Q: The target is a DUF309 domain-containing protein from Planctomycetota, possibly just one domain of it: MSFDPNDPRIDEGLRLFNQQEFFACHDVFEDLWSELIGPEKTFFQGLIHAAVCLFHFEGTNLSGARKMYSSFRIYVSDFAPDFCGIAVQQLLDDMAYCFEELAAVKSGYPHGLTLKPERIPKIVRKPIPDNC

The starting design is an 81-residue minibinder: NKNEEEIKKLRGEYQALAVEAQKYKDILHALQARYEKLQAMGGEGAKQAQETAKEMEKNFIALFAIQPKMDAVMNKILALQ

Here is the predicted structure of the unmutated complex.
Amino acid sequence: MSFDPNDPRIDEGLRLFNQQEFFACHDVFEDLWSELIGPEKTFFQGLIHAAVCLFHFEGTNLSGARKMYSSFRIYVSDFAPDFCGIAVQQLLDDMAYCFEELAAVKSGYPHGLTLKPERIPKIVRKPIPDNC
Amino acid sequence: NKNEEEIKKLRGEYQALAVEAQKYKDILHALQARYEKLQAMGGEGAKQAQETAKEMEKNFIALFAIQPKMDAVMNKILALQ
Repeated sequence: MSFDPNDPRIDEGLRLFNQQEFFACHDVFEDLWSELIGPEKTFFQGLIHAAVCLFHFEGTNLSGARKMYSSFRIYVSDFAPDFCGIAVQQLLDDMAYCFEELAAVKSGYPHGLTLKPERIPKIVRKPIPDNC
Repeated sequence: NKNEEEIKKLRGEYQALAVEAQKYKDILHALQARYEKLQAMGGEGAKQAQETAKEMEKNFIALFAIQPKMDAVMNKILALQ
């Protein structure tokens, strides 16, 4: 299936992410992802990892969150700064701020390390450019 | 015709991977329902929720490992078209 930047599951997944419903968010993006065949499949794999890493951070599974955060960065990096109106560089920067302490761990997780609600990113989508 | 038989074989492989991925999605939905129940209980339930989250992590990792296999099969199909 060719990629449709107006697929309603895109904005629905973004809405769920921004409402911090991370499991539901991944579920919507998984449904879209399963139908993609082009390079856009990698981008939505990245958004799935963003949702799942925050799901685990919220649930205090720090090792799972950290691992999936690393995968998120790999999958979305080639789509920065923007992809079909989605502000990818902003998401990368906001996630780095959110995961700052967790990503820096070398051995043993600091006691009491938790997801800081004020650092949870929101994904911004601007008008979709013609070349999308 | 030479590509048609190989494409048919590859489509079968892609479908098998999609079925496997769906099994992990179903497991994750069941684990999520259990996770939410355990979190709502508090106390000892929260400890079991952490164990459930670890099981969810394993199933997410398994699900995510299927994607490169599906991509490789799809790339082969596209190369033959």

Where do they meet?

A: Two binder helices lie across a mostly helical site. The binder's Leu28, His29, Gln32, Met56 and Phe60 gather around target Phe23, and its Phe64 rests on target Ile48 and His49. On the flanks lie the target's Asn61 loop and its Trp33, Lys41 and Gln45. All structures and binding changes here are computed, not measured.

Q: What does E57S do?

A: Binder Glu57 hydrogen-bonds to target Asn61 and lies against Gly64. The swap ranks lower than the start. Serine only grazes that region, probably being too short to keep the bond, and binder Lys54 also loses its bonds to target Asn61 and Ser63.

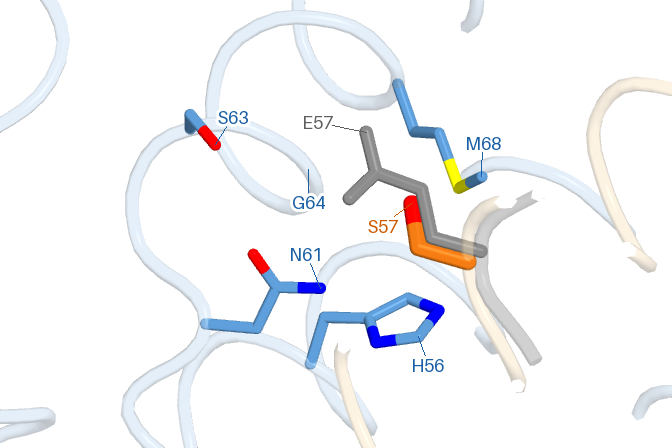
E57S near target Asn61 and Gly64, with the old side chain gray, the new one orange and target residues blue. Only one of the repeated predictions is pictured each time, with dashes for its possible hydrogen bonds; the discussion ignores those that don't recur across predictions.

Q: How about M56S/F60Y?

A: Binder Met56 touches target Phe23 and Phe55, while binder Phe60 sits against Phe23, His26 and Val52. The pair is predicted to be severely damaging. Serine makes little contact, and although tyrosine hydrogen-bonds to target His26, neither packs against Phe23. Lost nonpolar packing is the likely cause, but this step cannot divide the blame.

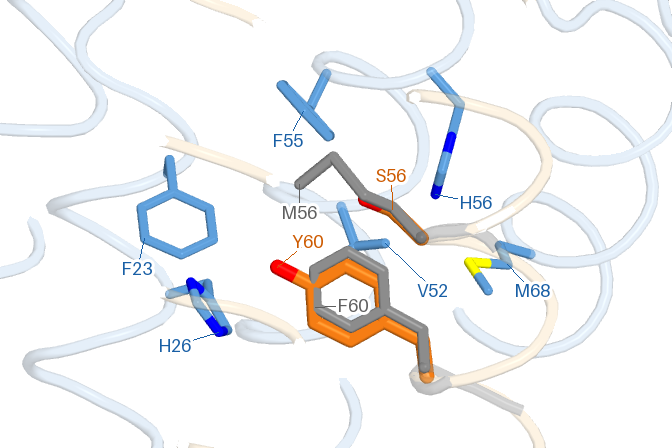
M56S/F60Y with target Phe23, His26, Val52 and Phe55.

Q: And Q67F?

A: Binder Gln67 hydrogen-bonds to target Trp33 and Gln45 and touches Lys41. The ranking hardly moves, so the start remains the incumbent, the best design so far. Phenylalanine lies against target Glu30 and Trp33, perhaps making up in packing what it loses in hydrogen bonds.

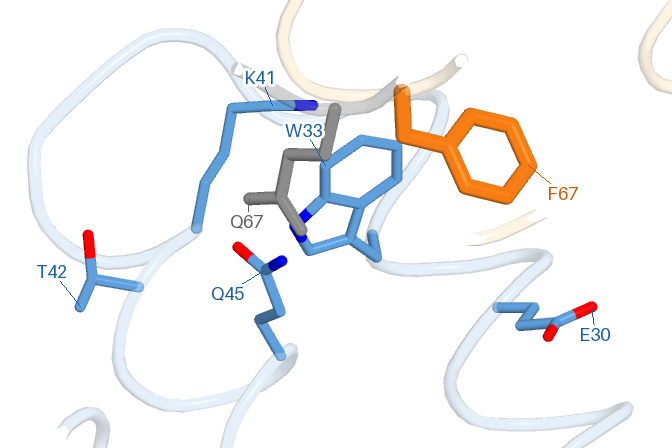
Q67F with target Glu30, Trp33, Lys41 and Gln45.

Q: What happens with L63Y?

A: Binder Leu63 only brushes target Glu30. Tyrosine ranks lower. It bonds to Glu30 and meets target Trp33, but binder Lys54 loses its hold on target Asn61 and Ser63. Fitting the larger ring may shift the helix, so new local contacts need not mean a better interface.

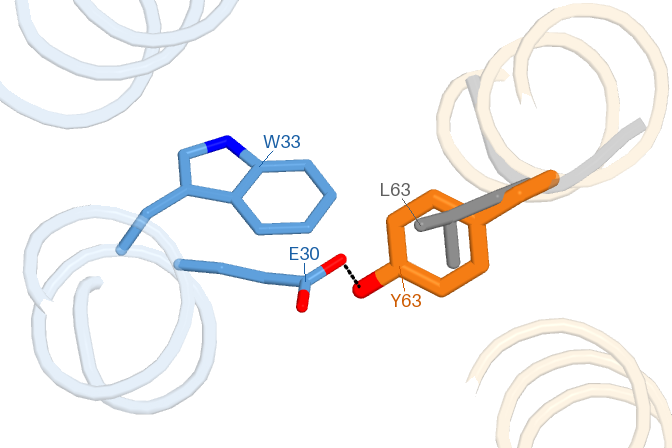
L63Y with target Glu30 and Trp33.

Q: What about K37A?

A: Binder Lys37, on the first helix, has no lasting target contact. Alanine is predicted to be tolerated. It makes no steady contact either, which probably explains the indifference, although binder Gln67 changes partners.

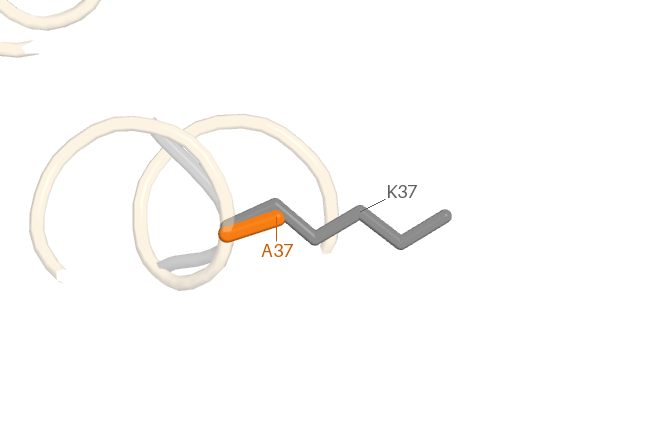
K37A, with no target residue near enough to draw.

Q: And M70I, on the second helix?

A: Binder Met70 has no consistent partner on the target. This step ranks about level with the incumbent. Isoleucine finds no partner either, and the other contacts stay as they are.

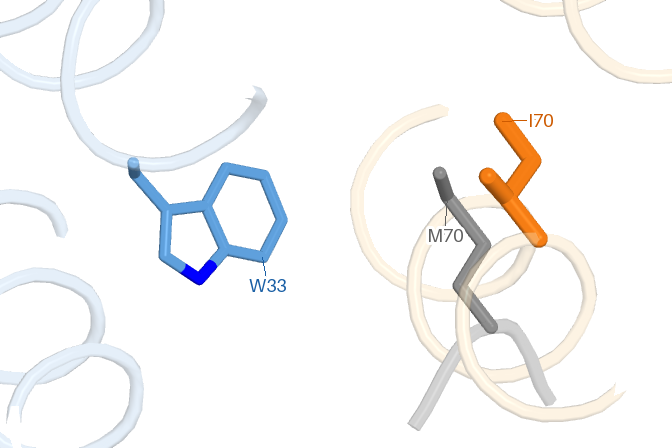
M70I with target Trp33.

Q: How does F60I fare?

A: It replaces the binder ring that rests on target Phe23, His26 and Val52. The design ranks far lower. Isoleucine touches target Val52 and Met68 but gives up Phe23 and His26. Being hydrophobic is apparently not enough here: a short, branched side chain seems unable to meet those aromatic residues as a flat ring does.

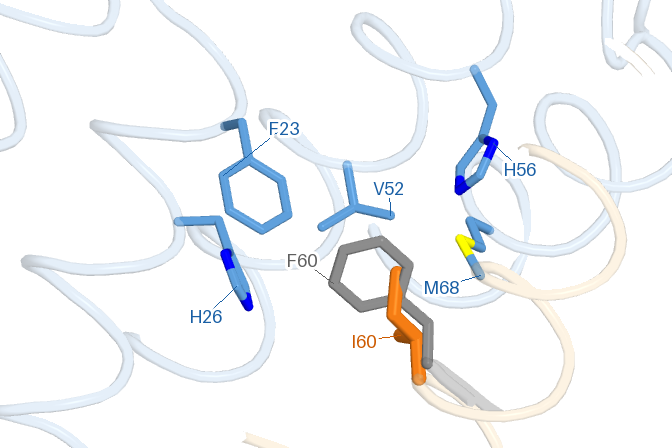
F60I with target Phe23, His26, Val52 and Met68.

Q: What does D71E do?

A: Binder Asp71 rests against target Lys41. The ranking is essentially unchanged. Glutamate keeps the charge yet scarcely meets the lysine, suggesting that this contact contributes little in the starting design.

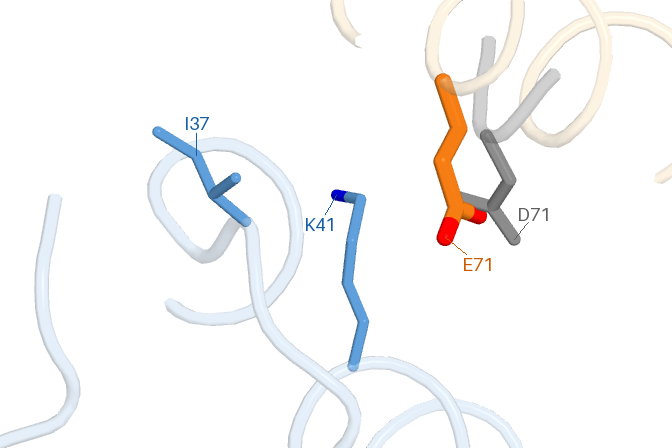
D71E with target Ile37 and Lys41.

Q: And K25A/F60Y?

A: Binder Lys25 lies against target Glu30, and binder Phe60 against Phe23, His26 and Val52. Together the swaps rank far lower. No reliable bound arrangement emerges, so contacts cannot explain why. F60Y is a suspect because both pairs containing it fall steeply, but neither isolates it.

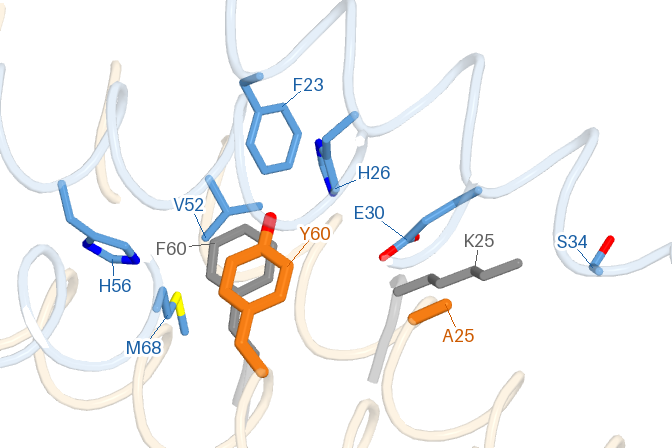
K25A/F60Y with target Phe23, His26, Glu30 and Val52.

Q: What comes of Y14A?

A: Binder Tyr14 just skims target Ser34. Removing its ring is predicted to be tolerated. Alanine has no steady contact, and the binder's Gln67 and Asp71 lose links to target Trp33 and Lys41 respectively, apparently at little cost.

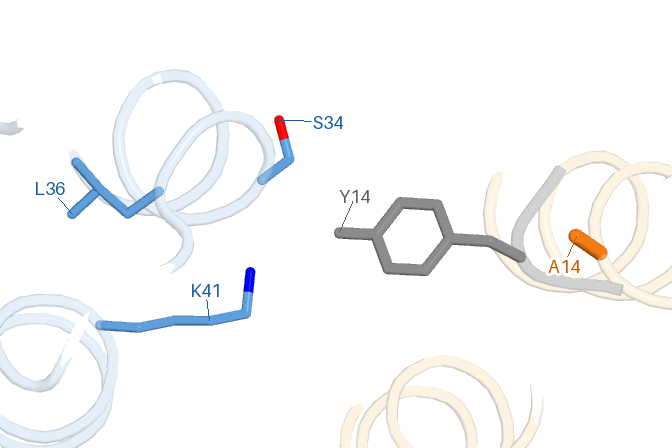
Y14A with target Ser34, Leu36 and Lys41.

Q: How about Q32P?

A: Binder Gln32 sits against target Phe23 and Phe55. Proline is predicted to be highly damaging. It still touches Phe23, but both it and binder Tyr35 lose target Phe55. Proline lacks the backbone NH that helical hydrogen bonding needs, so it probably distorts the first helix where it covers this patch.

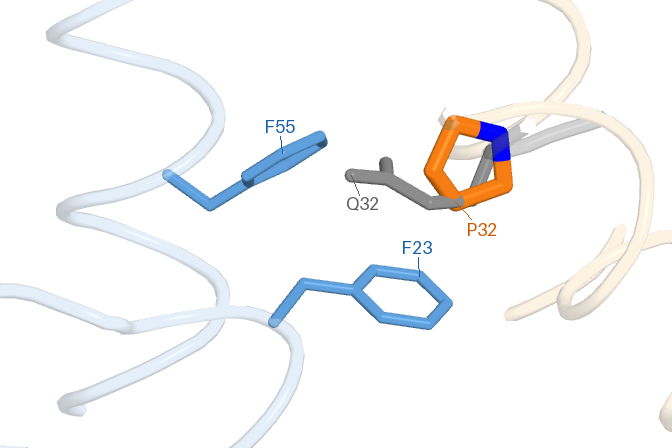
Q32P with target Phe23 and Phe55.

Q: And D71W?

A: Binder Asp71 again begins against target Lys41. With tryptophan, the design ranks lower. The ring touches target Lys41 and Thr42, while binder Gln67 moves its hydrogen bond from target Trp33 to Glu30. That shift also accompanies tolerated swaps, so the ring's bulk is the likelier problem.

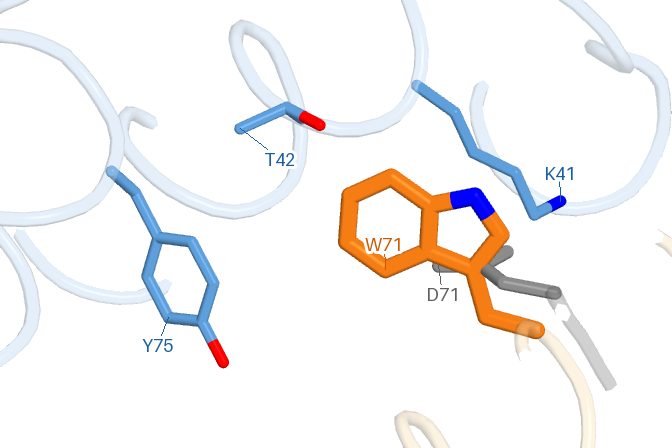
D71W with target Lys41, Thr42 and Tyr75.

Q: What happens with P68D?

A: Binder Pro68 sits in the second helix without a steady target contact. Aspartate ranks higher, and this design becomes the incumbent. The new side chain hydrogen-bonds to target Gln45 and Tyr75, and binder Met70 now meets target Trp33. The gain may come from giving those hydrogen-bond donors an acceptor, from relieving the helix of a proline, or both.

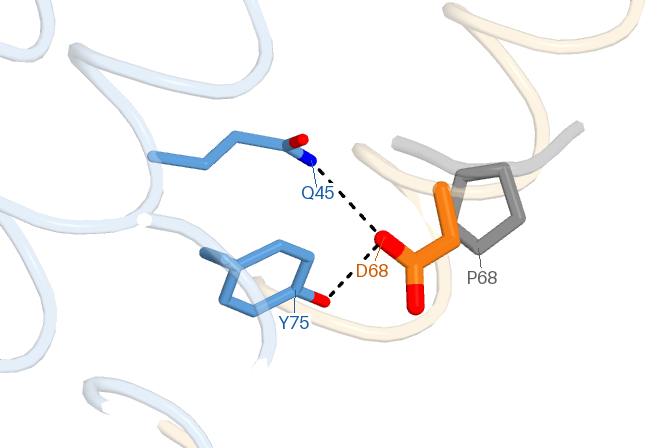
P68D with target Gln45 and Tyr75.

Q: What does D71P do on that background?

A: In this incumbent, binder Asp71 touches target Trp33, forms a salt bridge with Lys41 and bonds to Gln45. Proline ranks about the same and is not kept. It retains only packing against Lys41, but the binder's Gln50 and Glu57 gain bonds to the target backbone at Thr60 and Gly64, which may compensate. The cost of a helical proline seems to depend on its position.

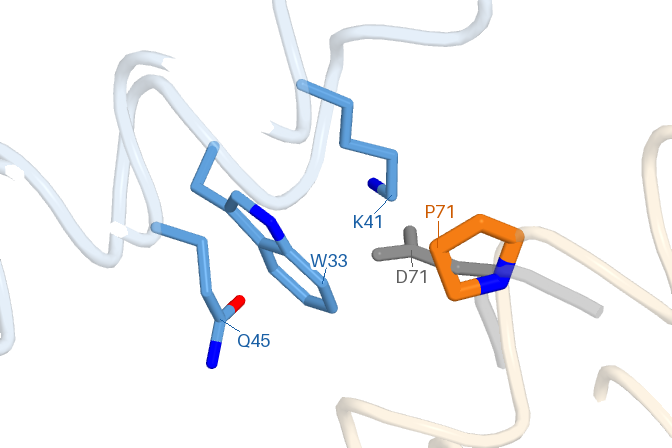
D71P with target Trp33, Lys41 and Gln45.

Q: And Y14F/L78T?

A: Binder Tyr14 grazes target Ser34 and Lys41, and binder Leu78 grazes Ile37. The pair is predicted to be tolerated, leaving the incumbent in place. Phenylalanine has no stable contact and threonine still only brushes Ile37, so both positions look peripheral.

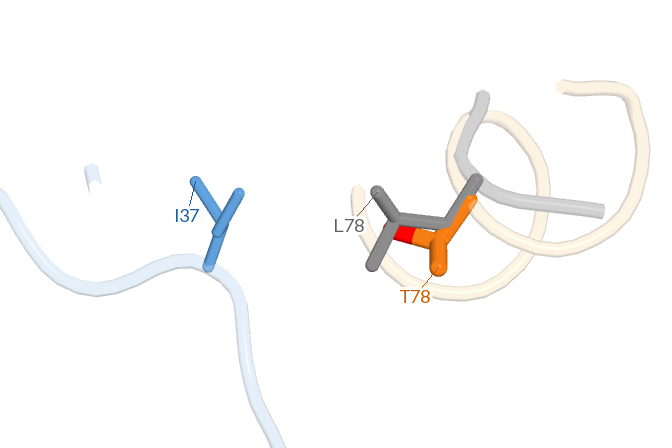
L78T with target Ile37.

Q: How does L63I fare?

A: Binder Leu63 still makes only glancing contact with target Glu30. The swap is predicted to be advantageous and joins P68D in the incumbent. Isoleucine touches Glu30 just as lightly, so its own contacts do not explain the gain. Elsewhere, the binder's Lys25 meets target Glu30, its Asp71 bonds to target Trp33, and its Gln67 takes over from Asp68 in bonding to target Gln45. The helices may settle a little differently.

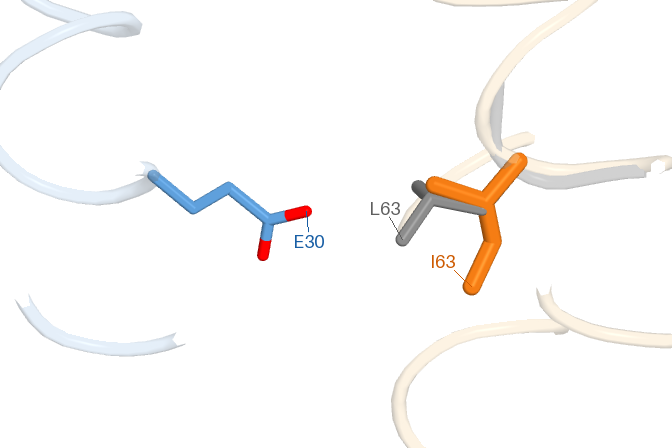
L63I with target Glu30.

Q: What about A53N/D71I?

A: Binder Ala53 scarcely reaches target His56 and Asn61. Binder Asp71 lies against target Trp33 and Lys41, with a hydrogen bond to the first and a salt bridge to the second. The pair ranks higher, and both swaps carry forward.

Asparagine, whose amide can donate and accept hydrogen bonds, links to target His56 and Asn61. Isoleucine gives up the polar links but keeps the packing on Trp33 and Lys41, and binder Tyr14 now bonds to that lysine. Either swap, or both, could supply the gain.

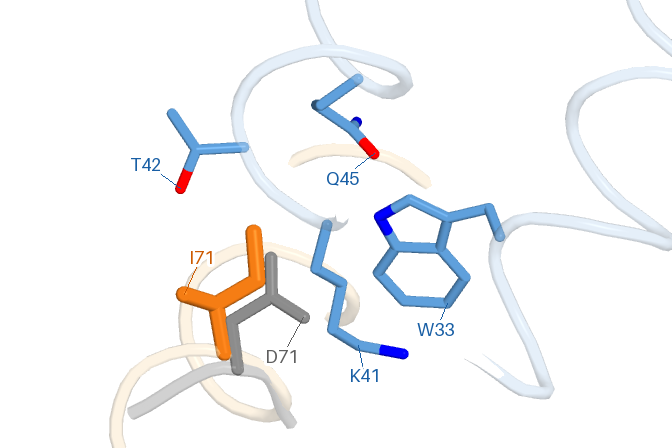
D71I with target Trp33, Lys41, Thr42 and Gln45.

Q: And Q67R?

A: Binder Gln67 now bonds to target Glu30 and Gln45 and rests on Trp33. Arginine leaves the ranking about where it is, so the incumbent stands. It touches the same residues and forms a salt bridge with Glu30, but the binder's Leu28 and Phe60 lose packing on target Phe23 and Phe55 respectively. Gains and losses plausibly cancel.

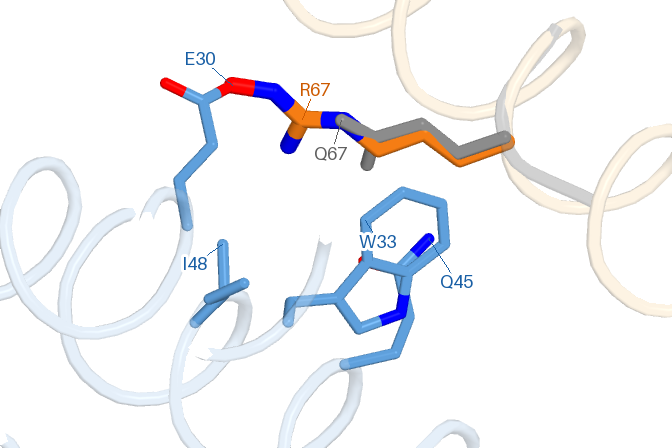
Q67R with target Glu30, Trp33 and Gln45.

Q: Which design is best overall?

A: The one carrying A53N/L63I/P68D/D71I, which ranks far higher than the start and has a confidently predicted interface: NKNEEEIKKLRGEYQALAVEAQKYKDILHALQARYEKLQAMGGEGAKQAQETNKEMEKNFIAIFAIQDKMIAVMNKILALQ

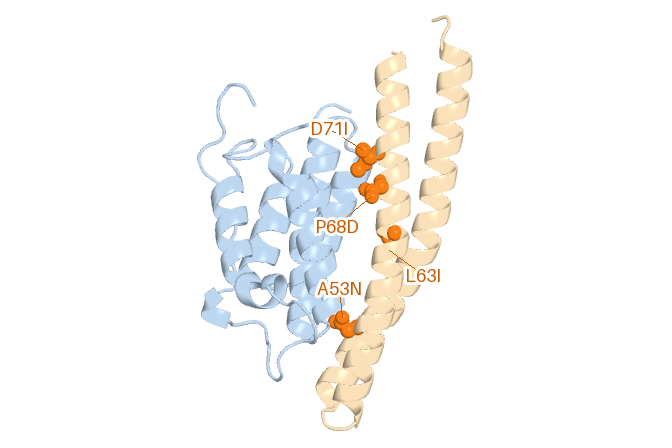
The whole final complex, with the target pale blue, the binder pale orange and the side chains changed by A53N/L63I/P68D/D71I as orange spheres.

Q: So what does this target want from a binder?

A: The predictions favor close packing over the target's Phe23, His26, Val52 and Phe55. The binder supplies it with a phenylalanine ring at position 60, supported by Leu28, His29, Gln32, Tyr35 and Met56. Its Phe64 covers neighboring target Ile48 and His49, though no swap tests it.

Around that center, they favor polar side chains that reach their partners: binder Glu57 for target Asn61, and binder Asp68 for target Tyr75. Isoleucine is preferred at binder position 63. Binder Asn53 and Ile71 are favored as a pair, with an amide facing target His56 and Asn61 and a compact nonpolar group facing Trp33 and Lys41. Binder position 67 accepts glutamine, phenylalanine or arginine, and positions 14, 37, 70 and 78 tolerate the swaps tried.

In the binder, the predictions argue against isoleucine at 60, either pair containing F60Y, proline at 32, serine at 57, tyrosine at 63 and tryptophan at 71.